User: What is the target, and where does the antibody sit on it?

Reply: It is a bacterial antitoxin of the MqsA family, from a type II toxin-antitoxin system. The antibody Fv covers several strands, a neighbouring helix and a loop near the N-terminus. Nothing here has been assayed: the structures and all effects on binding are a model's predictions.

User: Here is the target: MKCVICKNGETHHGHVTVTVEREQLIVIIKDVPAEVCSNCGEYYLSEPIAKTVLTQGEEAVKKGIEVEIRRFAA

And here is the starting Fv: VH: EVQLVESGGGLVQPDGSLRLSCAVSGYNIYGVGKVNWIRQAPGKGLEWVASVDFSGYPSYNPSVKGRITISRDDSKNTFYLQMNSLRAEDTAVYYCARSRHQLNESYLDVWGQGTLVTVSS VL: DIQLTQSPSSLSASVGDRVTITCRASQSIDSIYRNSLNWYQQKPGKAPKLLIYAISTLQSGVPSRFSGSGSGTDFTLTISSLQPEDFATYYCQQYYSLRNTFGQGTKVEIK

Here is the predicted structure of the unmutated complex.
Amino acid sequence: MKCVICKNGETHHGHVTVTVEREQLIVIIKDVPAEVCSNCGEYYLSEPIAKTVLTQGEEAVKKGIEVEIRRFAA
Amino acid sequence: EVQLVESGGGLVQPDGSLRLSCAVSGYNIYGVGKVNWIRQAPGKGLEWVASVDFSGYPSYNPSVKGRITISRDDSKNTFYLQMNSLRAEDTAVYYCARSRHQLNESYLDVWGQGTLVTVSS
Amino acid sequence: DIQLTQSPSSLSASVGDRVTITCRASQSIDSIYRNSLNWYQQKPGKAPKLLIYAISTLQSGVPSRFSGSGSGTDFTLTISSLQPEDFATYYCQQYYSLRNTFGQGTKVEIK
């Protein structure tokens, strides 16, 4: 699709790193499926993917670990 | 294009309540990143009020915590700022602005035009 | 919380002048994953506009006469040759652990 932020690029399927931050915890989730703008690097998550990222982030929060790096799992 | 449009400002009595809206167009609220409320009193500088990330997790300036609540309505693609127990120092133009998804991308690159809140007795 | 103090609070300058604005943080801004010192321009009656992010990176569409630098507690915004459209108020901003702070602003006026 045409990028709605820079207005100059098109998005393509790709994978991005998404960070979920809470007051005492940072969760870094690698290889998240997204549409990525080739011009500005803006990325766009579908609603199902965003909800999965949220679920994984909240699972990590429950562990009480200060920093966690994990890969996206559908 | 992504646009943020604030509304809901107006004149309110001290100790009153008001709900501001930040309508997002051009994308869904899961993809817009973090939404931030920034206010500016007449003739003064910018002050951060509250933020909410794509998951709905809020953060607040300590100066407003307990009186202000940020929320969202996915069906309307809109974020809200509920303001209670309003005081004269809450008089300001309120902007909503987005930042990208986290950590090293906390800069505010898309701004609304602002909505004026006036608290007077 | 980290406080940001800008200097000067205001200045008068002529078209073509080199202008430098400083932003001083009350404590060192951590660079590992939260080093986020940004600069904004605001004209009267308008929303702020992002100029520079991550200390020195120009936002798309911002003229190259704007530059940012700094580390630790001391940061600067420089306008190498002031233009008529640059008369505005400038703000620095930082992010750390879910909280944002702005400097008090620097007003740049025509002499």

Reply: Numbering runs sequentially along each chain. Antibody residues are marked heavy or light, and unmarked residues belong to the target. Each mutant is compared with the template, the best design so far.

User: What does heavy N28V+F54W+H101L do? Heavy Asn28 has no steady partner, heavy Phe54 in CDR-H2 rests on Val18, Val20 and Val53, and heavy His101 in CDR-H3 meets Tyr43.

Reply: It is predicted to be harmless but no gain, so the template stays. The tryptophan trades Val18 for Leu54, the leucine only grazes the target, and the valine stays free. One hydrophobic fit seems to replace another.

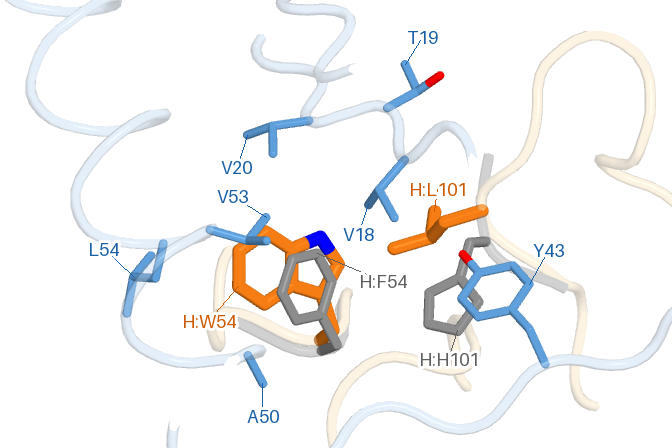
Heavy F54W+H101L near Val20, Tyr43 and Val53, with old side chains gray, new ones orange and target residues blue. Each close-up shows one of several predicted models, with close polar atoms joined by dashes; the discussion ignores those that don't recur across predictions.

User: And heavy S55L+Y57Q? Heavy Ser55 hydrogen-bonds to Arg22 and touches Leu54, while heavy Tyr57 lies against Arg22.

Reply: Predicted affinity holds about level, and neither change is kept. The glutamine still meets Arg22, and the leucine's contact with Val20 and Leu54 may offset the lost hydrogen bond.

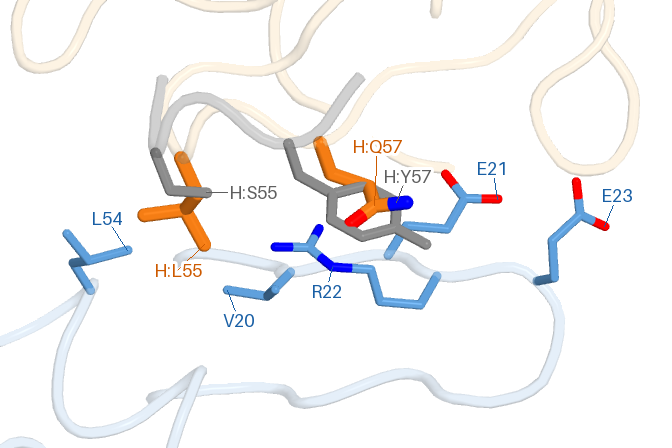
Heavy S55L+Y57Q beside Val20, Arg22 and Leu54.

User: What about heavy Y27W+R100E+L103Y with light L98I? Heavy Tyr27 touches Met1, Val4 and Tyr44; heavy Arg100 binds Glu42 and the Gly41 backbone; heavy Leu103 meets Thr19 and Ile26; light Leu98 spans Glu21 to Glu23.

Reply: Predicted affinity falls, and no reliable complex emerges. Replacing a salt bridge to Glu42 with a like charge is a plausible cause, though not an isolated one.

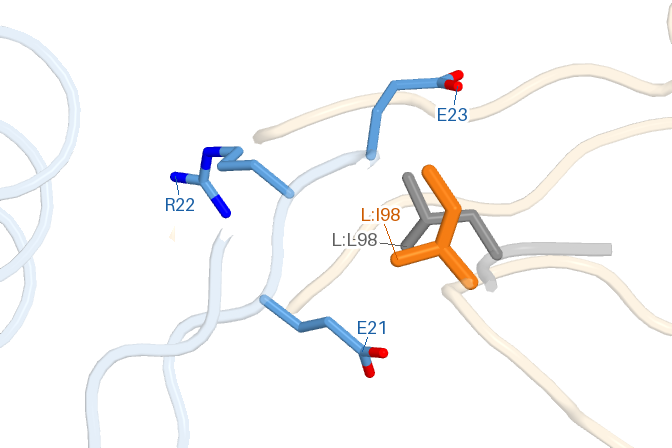
Light L98I beside Glu21, Arg22 and Glu23.

User: Take heavy S55Y+R98N with light R34Y+Y95R. Heavy Ser55 bonds to Arg22, heavy Arg98 touches Ile5 and pairs with Glu42, light Arg34 is free, and light Tyr95 hydrogen-bonds to Glu21.

Reply: This is predicted to be harmful, with the docking left uncertain. Asparagine cannot form the salt bridge to Glu42, which may contribute.

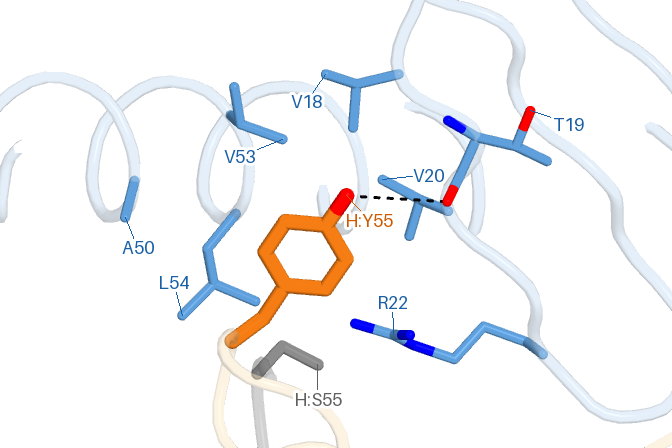
Heavy S55Y near Val20, Arg22 and Leu54.

User: How does heavy Y27M+N28M+S55V+H101M fare? Heavy Tyr27 covers Met1, Val4 and Tyr44, heavy Asn28 is free, heavy Ser55 meets Arg22 and Leu54, and heavy His101 meets Tyr43.

Reply: Predicted affinity is essentially unchanged, so the template stands. Heavy Met27 keeps Tyr44, heavy Val55 keeps Leu54, heavy Met101 keeps Tyr43, and heavy Met28 finds no partner. Nonpolar contact apparently suffices here.

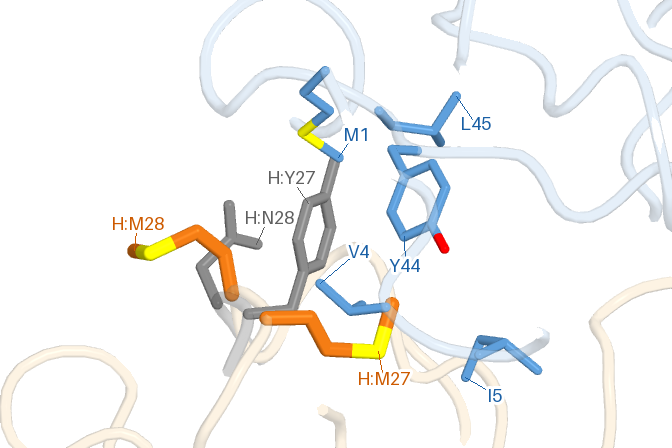
Heavy Y27M+N28M near Met1, Val4 and Tyr44.

User: And heavy G31Y+D53W+L103F? Heavy Gly31 brushes Glu42 and Tyr43, heavy Asp53 forms a salt bridge with Arg22, and heavy Leu103 lies on Thr19 and Ile26.

Reply: Predicted affinity falls, and the antibody cannot be placed with confidence. The added rings may crowd the interface, and Arg22 loses its acidic partner.

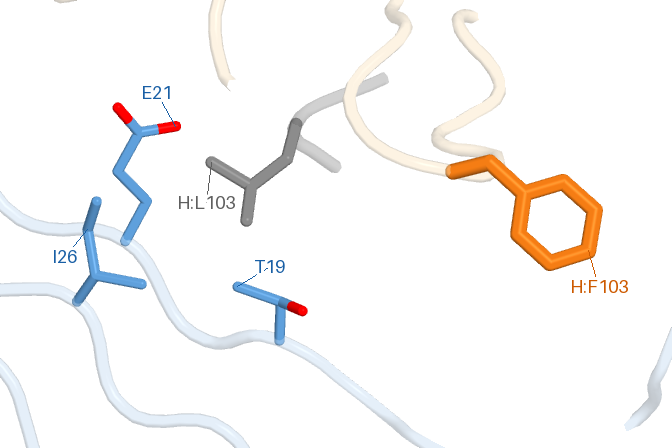
Heavy L103F, laid onto the template's pose, near Thr19, Glu21 and Ile26.

User: What of heavy N28P+V35M+D109N, where none of the old residues steadily touches the target?

Reply: Predicted affinity rises, and this becomes the template. Heavy Asn109 skims Ile5 and Glu42, while the other new residues stay clear. Heavy Tyr30 shifts from Ala50 to Ser46, and contacts with Val18 and Tyr43 lapse. Removing a negative charge near Glu42 could help, as could proline stiffening CDR-H1, but their effects cannot be separated.

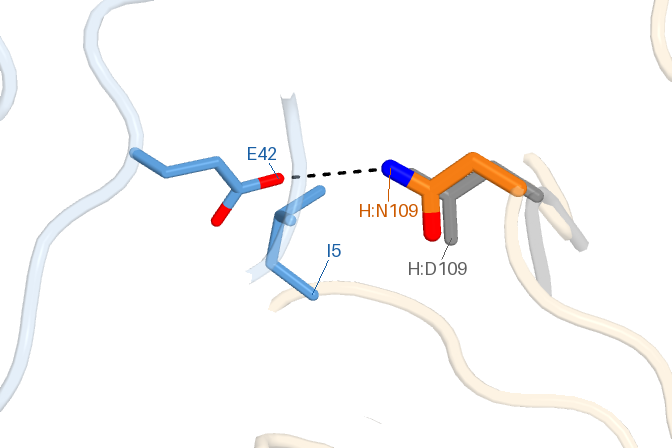
Heavy D109N beside Ile5 and Glu42.

User: Now heavy F54W+P58T+H101L? In this template heavy Phe54 touches Val20, Val53 and Leu54, heavy Pro58 is free, and heavy His101 has a backbone hydrogen bond with Thr19.

Reply: The mutant is predicted to be harmful. The tryptophan swaps Val20 for Val18, the leucine's backbone bond goes to Tyr43, and light Tyr33 loses a bond to Glu21. Heavy F54W+H101L was tolerated earlier, so the lost proline or the altered template may matter.

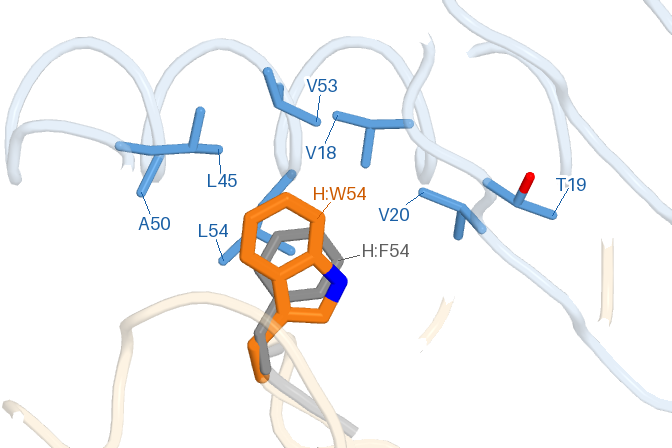
Heavy F54W among Val18, Val20, Val53 and Leu54.

User: What about heavy Y57V with light S97D? Heavy Tyr57 rests on Arg22, and light Ser97 just reaches Glu21 and Glu23.

Reply: Predicted affinity falls, with no trustworthy pose. Those glutamates may repel the aspartate, and valine may be too short to cover Arg22 as tyrosine and glutamine do.

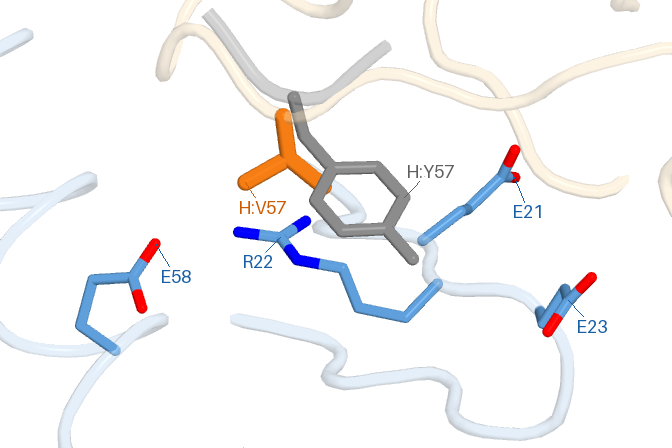
Heavy Y57V near Glu21, Arg22 and Glu23.

User: And heavy Y27W+Y30L+F54L+Y57W? Heavy Tyr27 meets Val4, Tyr44 and the Leu45 backbone; heavy Tyr30, Ser46 and Glu47; heavy Phe54, Val20, Val53 and Leu54; heavy Tyr57, Arg22.

Reply: Together they are predicted to be harmful. Heavy Trp27 exchanges Val4 for Met1, heavy Leu30 moves to Ala50 and Lys51, heavy Leu54 loses Val20, and heavy Trp57 keeps Arg22. The leucines may fit the helix less well than the rings they replace.

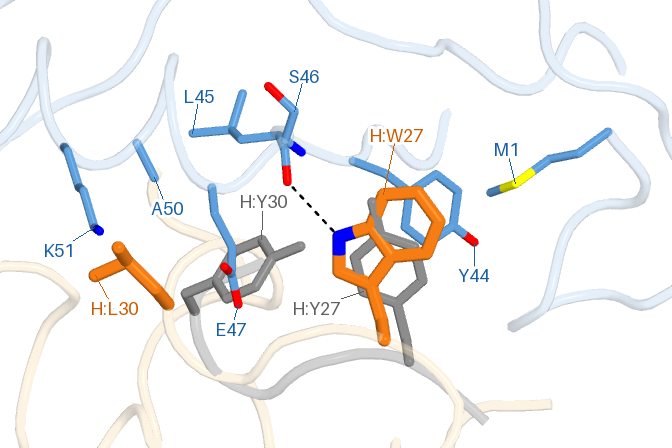
Heavy Y27W+Y30L near Met1, Tyr44, Glu47 and Ala50.

User: How about heavy D53N+S55M+L103K? Heavy Asp53 and heavy Ser55 both bond to Arg22, and heavy Leu103 touches Thr19, Glu21 and Ile26.

Reply: Predicted affinity falls. The methionine spreads over Val20, Leu54, Gly57 and Glu58, but the asparagine and lysine make only glancing contact. Since heavy Ser55 is replaceable in other mutants, the lost salt bridge and leucine packing are likelier causes.

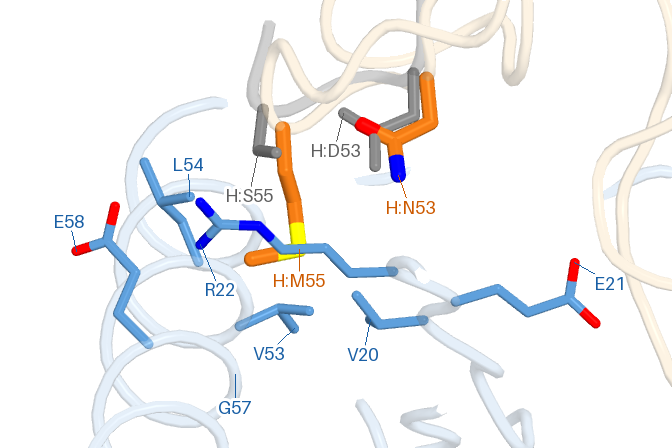
Heavy S55M+D53N near Val20, Arg22, Leu54 and Glu58.

User: What does heavy G31V+S59A do? Heavy Gly31 lightly brushes Tyr43, Tyr44 and Leu45, and heavy Ser59 has no steady contact.

Reply: The pair is predicted to be helpful and joins the template. The valine settles against Tyr44 and the alanine stays clear, though light Tyr95 loses its packing with Glu21. A compact side chain may fill a gap too tight for the earlier tyrosine, though neither appears alone.

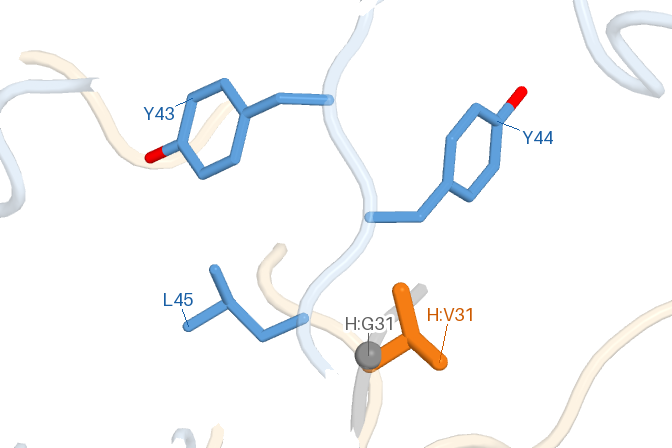
Heavy G31V beside Tyr43, Tyr44 and Leu45.

User: And heavy Y30F+D53N+R98E? Heavy Tyr30 lies against Glu47, heavy Asp53 pairs with Arg22, and heavy Arg98 pairs with Glu42.

Reply: Predicted affinity falls sharply, and no dependable arrangement is found. Neutralising the partner of Arg22 while setting an acid opposite Glu42 probably spoils the charge match.

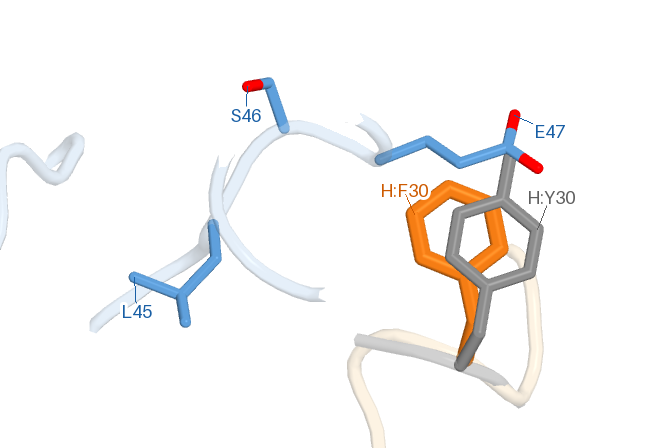
Heavy Y30F, laid onto the template's pose, near Leu45, Ser46 and Glu47.

User: What about heavy G26Q+Y27F+F54V with light Y95S? Here heavy Gly26 grazes Val4, heavy Tyr27 touches Ile5, heavy Phe54 touches Val53, and light Tyr95 hydrogen-bonds to Glu21.

Reply: This is predicted to be very harmful. The glutamine still grazes Val4, the phenylalanine meets Val4 and Tyr44, the valine reaches only Leu54, and the serine loses contact. Valine and serine are probably too short for the hydrophobic patch and Glu21, respectively.

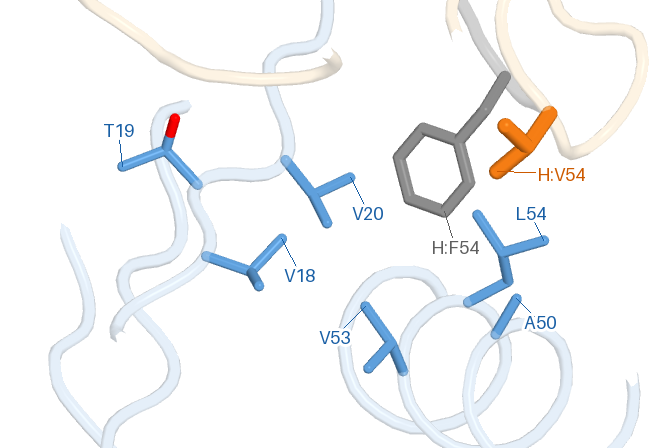
Heavy F54V near Val20, Val53 and Leu54.

User: Consider heavy I29K+S106N+L108I with light T57N. None of the old residues has a steady target contact.

Reply: Predicted affinity rises, and the template takes all these changes. Only the lysine makes contact, lying along Tyr44 and Leu45. Heavy Tyr30 gains a backbone bond with Leu45, and heavy Leu103 engages Thr17 and Thr19, while light Ser97 releases Glu23. The lysine's long hydrocarbon stem may help seat CDR-H1, although the other changes could act indirectly.

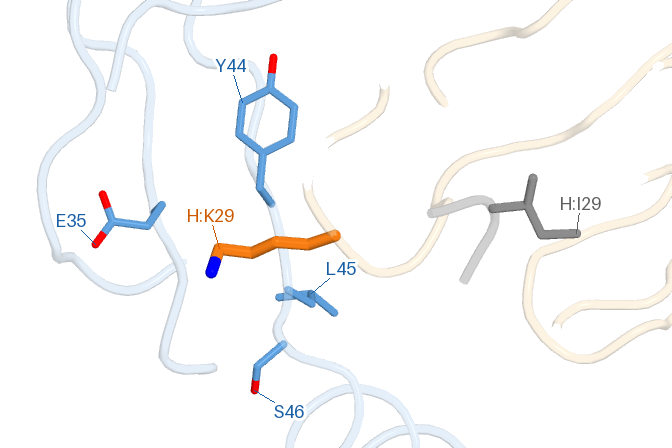
Heavy I29K near Tyr44 and Leu45, with the old binder laid onto the new pose.

User: And heavy P28S+F54W+N104G with light I32S? Heavy Pro28 now touches Met1, Val4 and Tyr44, heavy Phe54 covers Val18, Val20, Val53 and Leu54, and the others are free.

Reply: Predicted affinity falls, so the template stays. The serines and glycine make no steady contact, heavy Lys29 leaves Tyr44 and Leu45, and the tryptophan trades Val18 and Val20 for Ala50. Losing the proline may unsettle CDR-H1.

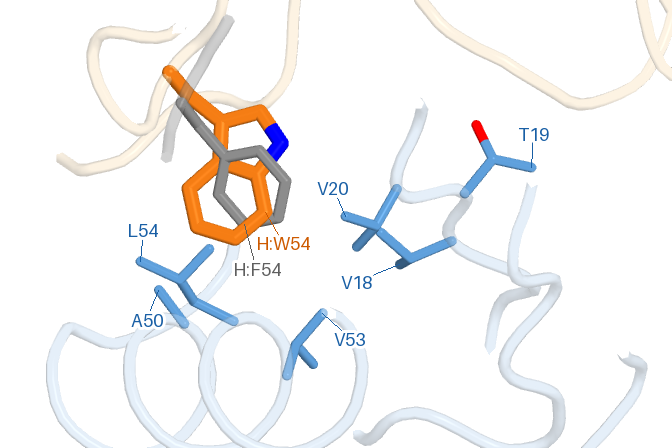
Heavy F54W near Val18, Val20, Ala50 and Val53.

User: Which design is best overall?

Reply: It carries heavy N28P+I29K+G31V+V35M+S59A+S106N+L108I+D109N and light T57N. Its predicted affinity is far above the start's, and its interface is modelled with confidence.

Its sequence is: VH: EVQLVESGGGLVQPDGSLRLSCAVSGYPKYVVGKMNWIRQAPGKGLEWVASVDFSGYPAYNPSVKGRITISRDDSKNTFYLQMNSLRAEDTAVYYCARSRHQLNENYINVWGQGTLVTVSS VL: DIQLTQSPSSLSASVGDRVTITCRASQSIDSIYRNSLNWYQQKPGKAPKLLIYAISNLQSGVPSRFSGSGSGTDFTLTISSLQPEDFATYYCQQYYSLRNTFGQGTKVEIK

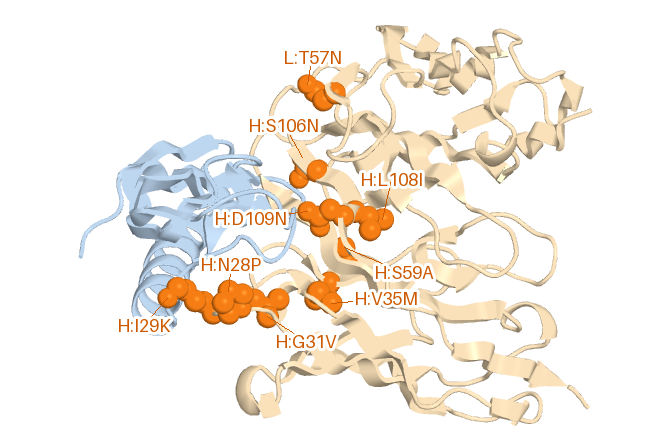
The final complex, with the target pale blue, the binder pale orange and the changed side chains as orange spheres.

User: So what does this target want from a binder?

Reply: The predictions favor matched charges: heavy Arg98 and heavy Arg100 at Glu42, heavy Asp53 at Arg22, and light Tyr95 and light Arg34 at Glu21. They favor phenylalanine at heavy 54 for the patch of Val18, Val20, Val53 and Leu54, and leucine at heavy 103 against the Thr17 to Thr19 strand. In CDR-H1, heavy Pro28, heavy Lys29 and heavy Tyr30 fit around Tyr44, Leu45 and Glu47, with a compact valine at heavy 31. Heavy 55 and 101 can tolerate some nonpolar replacements.

The changes come in groups, so single-position lessons are inferences. Still, the predictions argue against acids facing Glu42, Glu21 or Glu23, against removing the salt bridges, and against shortening heavy Phe54 or light Tyr95. Bulk alone is no remedy, since no mutant that adds a tryptophan raises predicted affinity.